# Substitutions in a minibinder against a histidine kinase

The target is a histidine kinase from Alphaproteobacteria.

Target sequence: MPLILLADDDDILADLVRFRLESEGHRLIVASDGAQAVELAREHRPDLIILDSMMPILTGPEALRRIREDAETAGIPVVMLTSRKGEDDVVSALKLGANEYITKPFRPQELAARVESVLRQSGKGGNAA

Starting binder sequence: SNNSPAAREVRRTYEKAMAAAKEYWLKHDEDVPKVVELLSAIKREIKKAIASGNDEKLRAFKELLKKLIVMMRKGGPFDEELWEEYERIARMN

The two are predicted to dock like this:
């Protein structure tokens, strides 16, 4: 059963995303800021991390940099949530080492499908579908 | 105040709205972003109204939450009039 770290300071979105992904058979832990995201990633070694771009304490990009710099967490796949659709925002997220991105606002099914795709590509999904 | 009857009632109603939203989003994926946006906006305004002791605003937001719950339980598309009502309440002093 995959463990997913979700980092988003919007507790309503986080709660609804958690509910959707848990209904799909995932386990979630939730961080409300980027510093907590880095800490929980080190402590729990999740199979996938979802990072909101804009968070207090550390932004998503800053948290991603820290995750990639730490050998214990550098290999964990990361999906970025971004509020911008421009090519530069996508390129920036991928250059920082994100595996995928999703623009806000998003539908929960869109996120669930992207999470499944990233887990499958990394070999962490548990099912060979 | 933090413990006024209005504050307790709006908190309880907000929890019911979150529960309804979880059921709604399983069926109405395309409207969920609008529900999330409205619930987030209401939560911010409720926190401000509790801090300022504005029980009239709290009661108005409670009634708005009840309408949102009804909409979500009926399973219909997002009702844009709810956002208009939010704006009217948010402008109350």
């Amino acid at each position: 059963m995959p463990l997913i770290l979700l980092a988003d300071d919007d507790d309503i979105l986080a709660d609804l995303v958690r509910f959707r992904l848990e209904s799909e058979g995932h386990r979630l832990i939730v961080a409300s800021d980027g510093a907590q995201a880095v800490e929980l990633a080190r402590e729990h070694r999740p199979d996938l991390i979802i990072l909101d771009s804009m968070m207090p304490i550390l932004t998503g990009p800053e948290a991603l940099r820290r995750i990639r710099e730490d050998a214990e967490t550098a290999g964990i796949p990361v999906v970025m949530l971004t509020s911008r659709k421009g090519e530069d925002d996508v390129v920036s997220a991928l250059k920082l080492g994100a595996n995928e991105y999703i623009t806000k606002p998003f539908r929960p099914q869109e996120l669930a499908a992207r999470v499944e795709s990233v887990l499958r590509q990394s070999g962490k999904g548990g099912n060979a579908a | 105040s933090n413990n006024s009857p209005a504050a307790r009632e709006v908190r309880r109603t907000y929890e019911k709205a979150m529960a309804a939203a979880k059921e709604y989003w399983l069926k109405h994926d395309e409207d969920v972003p609008k529900v999330v946006e409205l619930l987030s906006a209401i939560k911010r305004e409720i926190k401000k109204a509790i801090a300022s002791g504005n029980d009239e605003k709290l009661r108005a937001f409670k009634e708005l939450l009840k309408k949102l719950i009804v909409m979500m339980r009926k399973g219909g598309p997002f009702d844009e009039e709810l956002w208009e009502e939010y704006e009217r309440i948010a402008r109350m002093n």

All structures here are computer models, and the binding outcomes drawn from them are predicted rather than measured.

## Step 1: K43N

Problem: What does K43N, in the binder's second helix, do to the starting design?

Solution: Predicted affinity is lower. Binder Lys43 forms a salt bridge with target Asp11 and packs on target Ile12. Asparagine is shorter and uncharged, so losing the bridge is a plausible cause, though the variant cannot be placed reliably on the target.

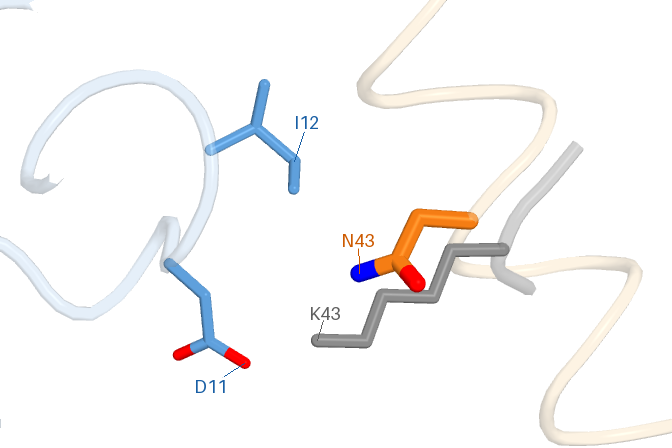
K43N beside target Asp11 and Ile12, with the old side chain gray, the new one orange and target residues blue. These views use one predicted model apiece and draw its polar contacts as dashes; the text goes by what most predictions agree on, which may be fewer bonds.

## Step 2: P33I/L39Y

Problem: How does the binder fare with P33I/L39Y, both in its second helix?

Solution: It ranks worse than the start. Binder Pro33 rests against Pro105 and Arg107 in a target loop, while binder Leu39 only grazes target Ile12. Both replacements are larger, but the new contacts are uncertain and neither substitution can be blamed alone.

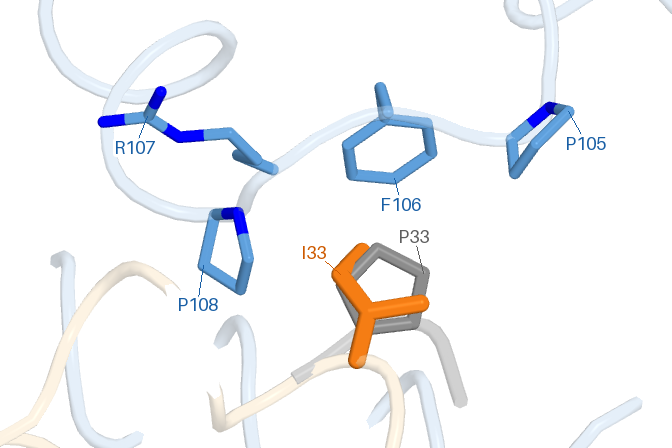
P33I with target Pro105, Phe106, Arg107 and Pro108.

## Step 3: V36A

Problem: What happens when V36A shortens a side chain in the same helix?

Solution: The substitution is expected to reduce affinity relative to the start. Binder Val36 packs against target Leu13, and alanine's single methyl group may leave that hydrophobic contact unfilled. The modeled complex is too uncertain to confirm this.

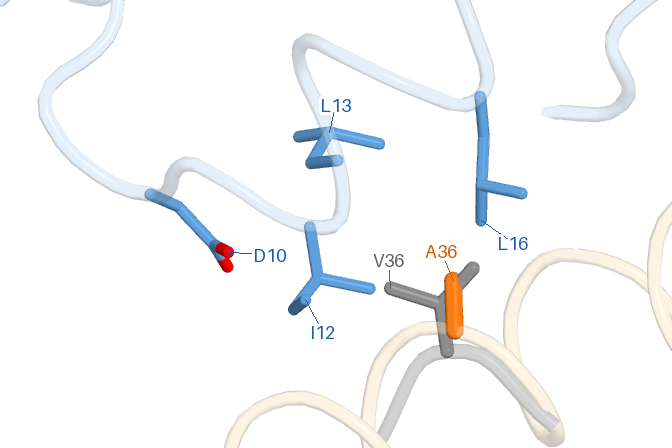
V36A near target Asp10, Ile12, Leu13 and Leu16.

## Step 4: A21V

Problem: What is the effect of A21V, which adds bulk to the binder's first helix?

Solution: It is expected to hurt, so the start remains the best design so far. Binder Ala21 lightly touches target Leu16. No dependable placement emerges for the variant, but branched valine may crowd the site, and it favors helices less than alanine does.

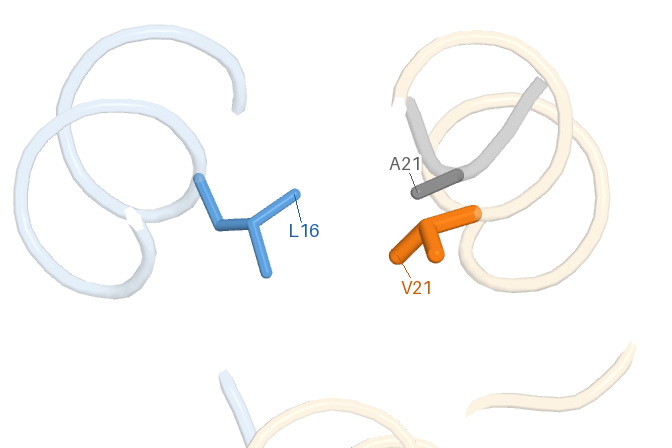
A21V next to target Leu16.

## Step 5: K22R

Problem: Does K22R, exchanging one positive side chain for another in the first helix, matter?

Solution: It is expected to enhance affinity and is carried forward. Like lysine, binder Arg22 forms a salt bridge with target Asp15 and packs on target Leu16 and Phe19. Its broad, flat guanidinium group may suit that mix of acidic and nonpolar neighbors better.

Elsewhere, binder Trp25 gains packing and a backbone hydrogen bond with target Phe106, and binder Leu26 moves from target Phe19 to Pro108. Binder Asp29 loses its salt bridge to target Arg20 and its hydrogen bond to the backbone of target Gln109.

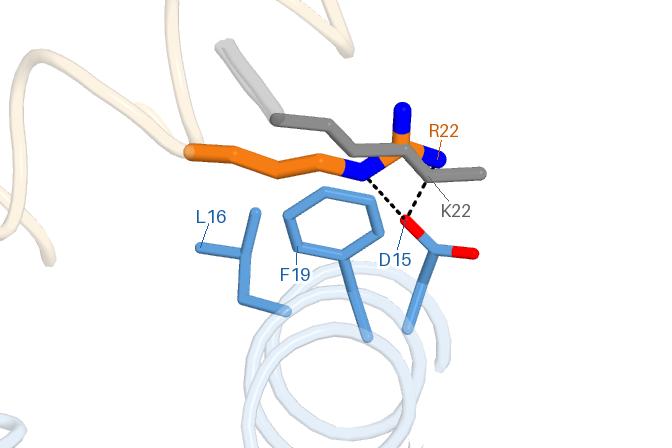
K22R with target Asp15, Leu16 and Phe19.

## Step 6: K43N

Problem: How does K43N fare now that the binder carries Arg22?

Solution: It ranks worse than the best design so far. Binder Lys43 still pairs with target Asp11, an attraction between charges that asparagine cannot reproduce. That probably matters, although the variant's own contacts are unresolved.

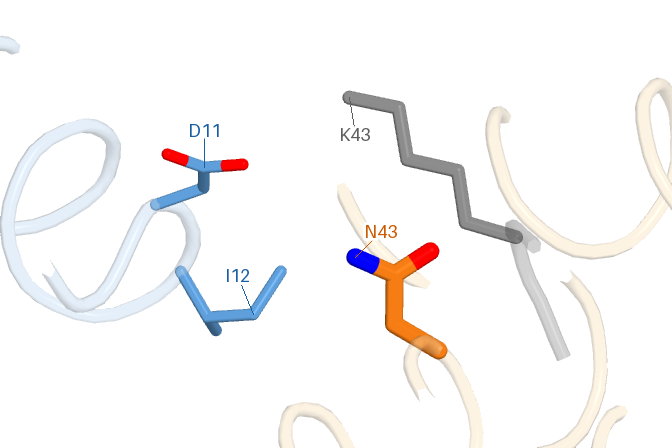
K43N near target Asp11 and Ile12.

## Step 7: V36A

Problem: What does V36A do in the binder carrying Arg22?

Solution: It is predicted to destabilize the complex. Binder Val36 now leans on target Ile12 instead of Leu13. The variant has no trustworthy placement, but trimming valine presumably gives up packing with nothing in return.

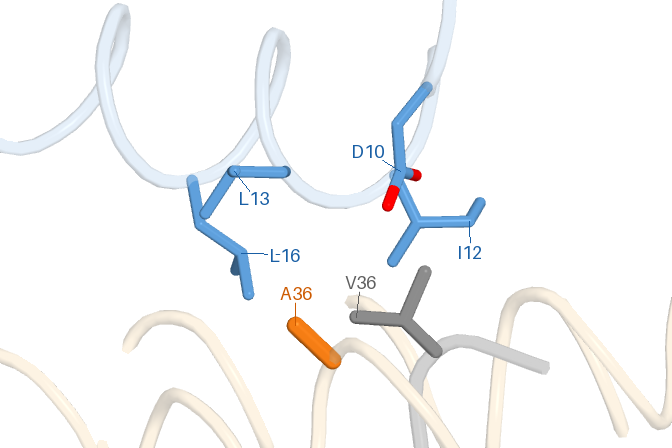
V36A among target Asp10, Ile12, Leu13 and Leu16.

## Step 8: M18F

Problem: What follows when M18F puts an aromatic ring in the binder's first helix?

Solution: Predicted affinity is far lower. Binder Met18 fits against Ile12 and Asp15 on a target helix. Flexible methionine can follow a surface that a rigid ring may not fit, though the model cannot say where phenylalanine settles.

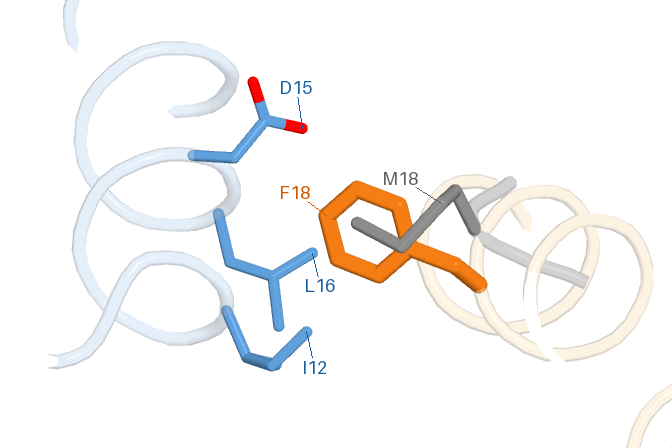
M18F with target Ile12, Asp15 and Leu16.

## Step 9: V36S/G76E

Problem: How does V36S/G76E, altering the second helix and a binder loop, compare with the best design so far?

Solution: The pair is expected to hurt. Binder Val36 packs on target Ile12, whereas binder Gly76 has no consistent target contact. Serine could weaken the packing, or glutamate could strain a loop that relies on glycine's flexibility. The uncertain complex does not distinguish these possibilities.

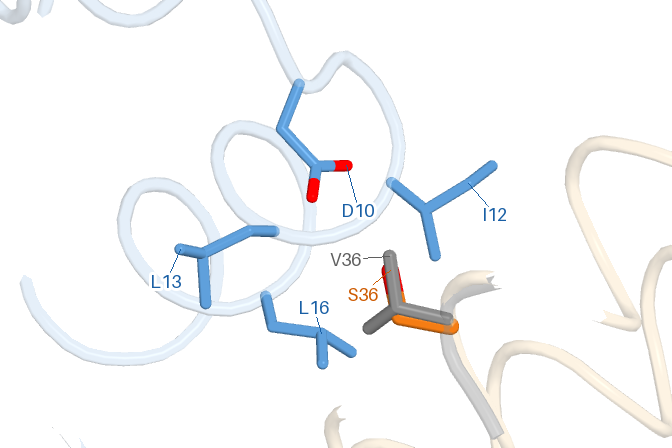
V36S, with the variant laid onto the earlier design's pose, near target Asp10, Ile12, Leu13 and Leu16.

## Step 10: S40W

Problem: What comes of S40W in the binder's second helix?

Solution: The design ranks far worse. Small binder Ser40 just brushes target Asp10 and Ile12. Tryptophan probably needs more room than this spot offers, although no reliable arrangement is available to show a clash.

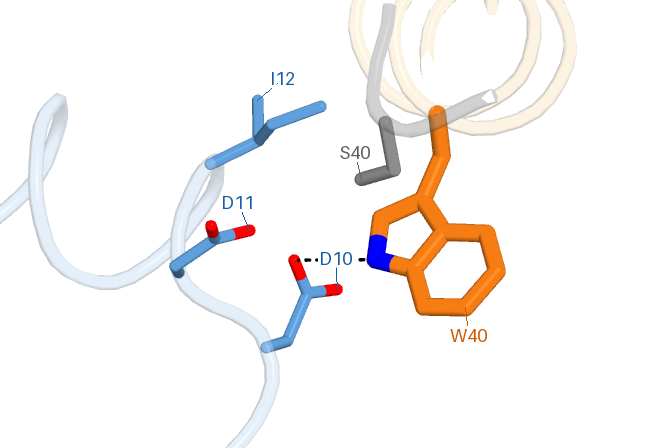
S40W beside target Asp10, Asp11 and Ile12.

## Step 11: T13V

Problem: Does T13V, replacing a hydroxyl with a methyl in the first helix, matter?

Solution: Predicted affinity is about the same, and the substitution is not kept. Neither threonine nor valine at binder position 13 makes steady contact with the target, which fits the neutral outcome.

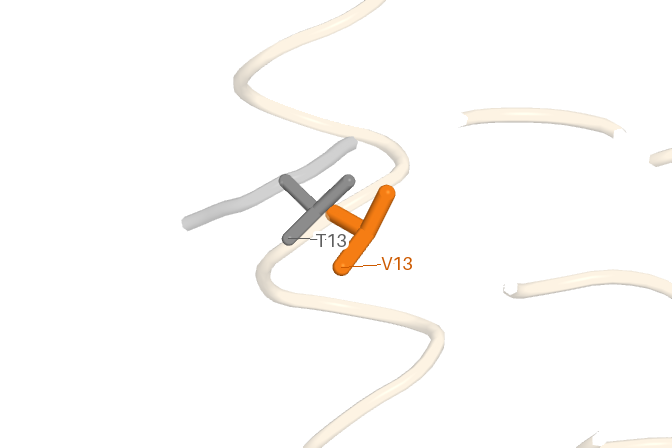
T13V, with no target residue close enough to be drawn.

## Step 12: V32A

Problem: What happens when V32A trims a side chain early in the second helix?

Solution: Predicted affinity is much higher, and V32A joins K22R in the best design so far. Binder Val32 only skims target Leu16, whereas Ala32 packs on target Pro108. The smaller, helix-favoring residue may let the two surfaces seat more snugly.

Binder Met18 also gains packing on target Leu16, and binder Leu26 returns from target Pro108 to Phe19. Binder Trp25 picks up target Arg20 while losing its hydrogen bond to the backbone of target Phe106.

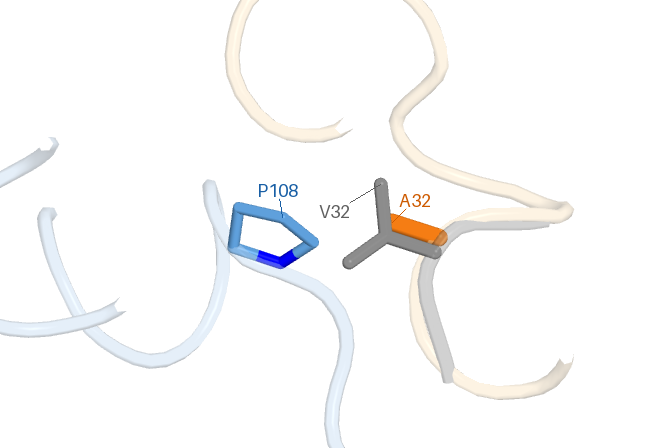
V32A beside target Pro108, with the old binder laid onto the new pose.

## Step 13: E23P/S40E

Problem: How does the binder respond to E23P/S40E, in its first and second helices?

Solution: The pair is predicted to destabilize the complex greatly. Binder Ser40 now hydrogen bonds to target Asp10. Glu40 packs on that residue and target Ile12, but brings two negative charges together. Binder Pro23 loses Glu23's faint contact with target Phe19 and may distort the helix, and binder Val36 loses its packing on target Leu13. Either substitution, or both, could be responsible.

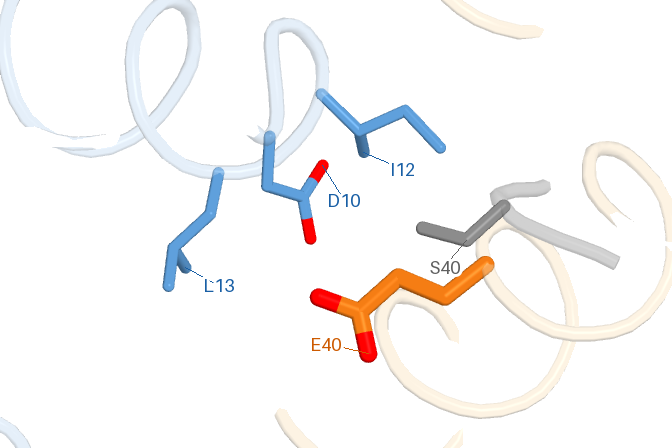
S40E with target Asp10, Ile12 and Leu13.

## Step 14: M18Y

Problem: What does M18Y, in the first helix, do to the best design so far?

Solution: It is expected to reduce affinity sharply. Binder Tyr18 keeps methionine's contacts with target Ile12 and Asp15 and adds a hydrogen bond to Asp15, but loses target Leu16. Binder Trp25 trades packing on target Arg20 for a hydrogen bond to the backbone of Leu16, and binder Pro33 gains target Phe106. Together with M18F, this suggests that methionine's flexible fit matters more than added hydrogen bonds.

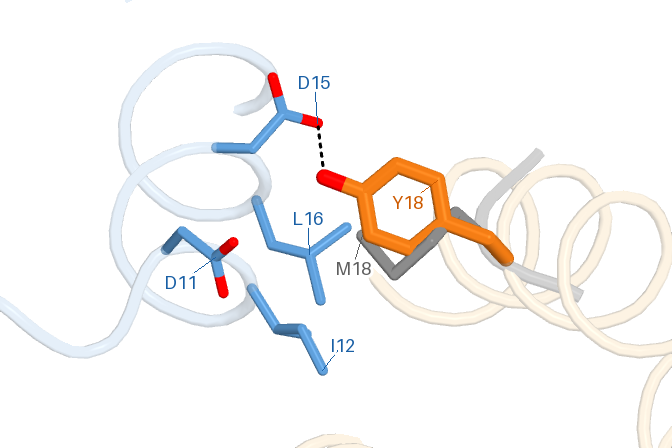
M18Y near target Asp11, Ile12, Asp15 and Leu16.

## Step 15: V36S/K43N

Problem: What results from V36S/K43N, which places two neutral polar residues in the second helix?

Solution: The pair ranks better and is carried forward. Binder Ser36 exchanges valine's packing on target Leu13 for light touches on target Ile12, Leu13 and Leu16. Binder Asn43 keeps lysine's contact with target Ile12 and hydrogen bonds to target Asp11, whose salt bridge passes to binder Lys47. Binder Pro33 and Glu37 gain packing on target Phe106 and Pro105, respectively.

K43N alone ranks worse in earlier designs, as does V36S paired with G76E. The replacement bridge, or the seating that comes with binder Ala32, may explain the difference, but neither substitution is isolated here.

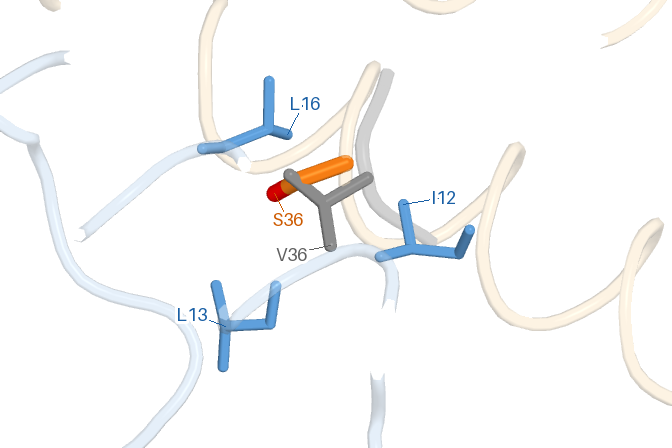
V36S with target Ile12, Leu13 and Leu16.

## Step 16: R22L/S40R

Problem: What happens when R22L/S40R removes an arginine from the first helix and adds one to the second?

Solution: Predicted affinity falls steeply. Leucine cannot keep binder Arg22's salt bridge with target Asp15. Arginine, despite its complementary charge, may be too large where binder Ser40 hydrogen bonds to target Asp10. The new contacts are undetermined, and the two effects cannot be separated.

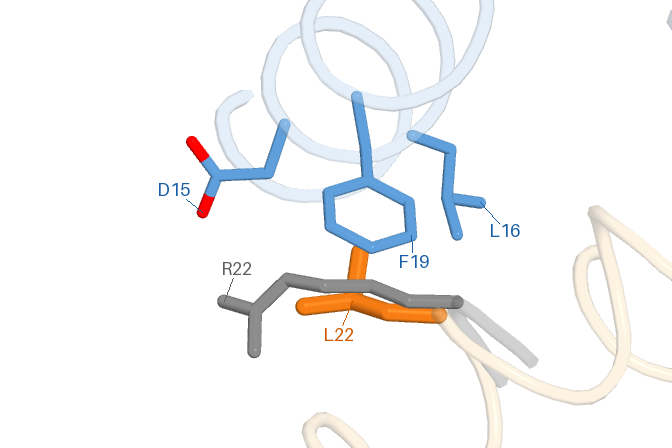
R22L beside target Asp15, Leu16 and Phe19.

## Step 17: Y14M/L39Y

Problem: What happens when Y14M/L39Y removes a tyrosine from the first helix and adds one to the second?

Solution: The pair is expected to help and is kept. Binder Tyr14 packs on target Ile12, which Met14 scarcely reaches, while binder Tyr39 turns leucine's marginal contact with Ile12 into steady packing. The ring may cover Ile12 better from the second helix, though credit belongs to the pair.

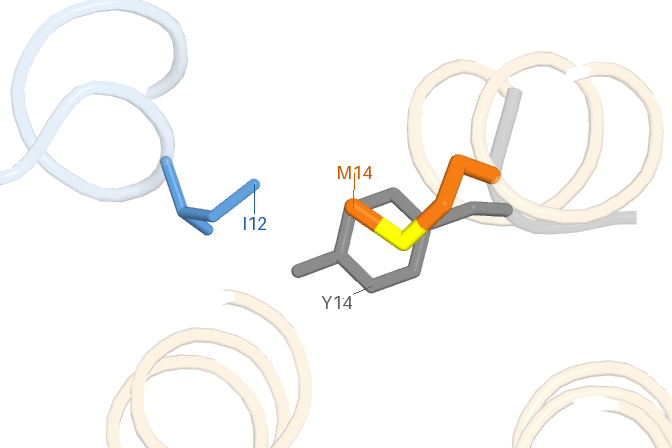
Y14M next to target Ile12.

## The final design and what the target favors

The best design overall carries Y14M/K22R/V32A/V36S/L39Y/K43N. It ranks far better than the start, and its interface is modeled with confidence.

Final binder sequence: SNNSPAAREVRRTMEKAMAAAREYWLKHDEDAPKVSELYSAINREIKKAIASGNDEKLRAFKELLKKLIVMMRKGGPFDEELWEEYERIARMN

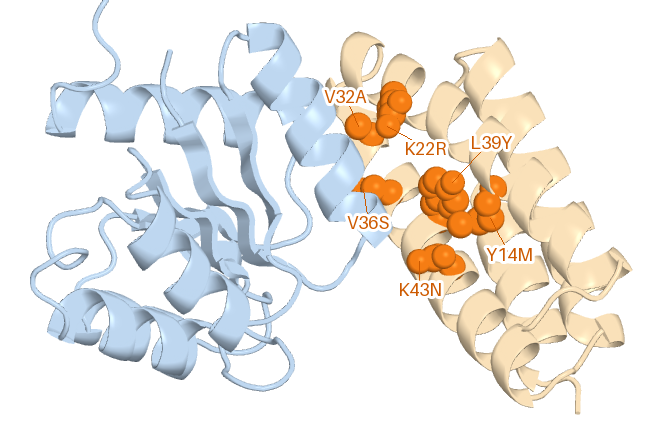
The whole final complex, with the target pale blue, the binder pale orange and side chains that differ from the start as orange spheres.

The predictions favor nonpolar cover for target Ile12, Leu16 and Phe19, supplied by binder Met18, Trp25, Leu26 and Tyr39. Binder Trp25 also reaches the target stretch from Pro105 to Gln109. There, compact binder Ala32 and Pro33 pack alongside Glu37, and binder Asp29 pairs with target Arg107.

They also favor a partner for each nearby target acid: binder Arg22 for Asp15, small polar Ser40 for Asp10, and Asn43 with Lys47 for Asp11. Binder Ser36 and Asn43 are favored only as a pair in a design carrying Ala32, and Tyr39 only alongside Met14.

The predictions disfavor aromatic rings at binder position 18, valine at 21 and tryptophan at 40. Paired substitutions argue, less directly, against long charged residues at 40, proline at 23, and giving up Pro33 or the positive charge at 22.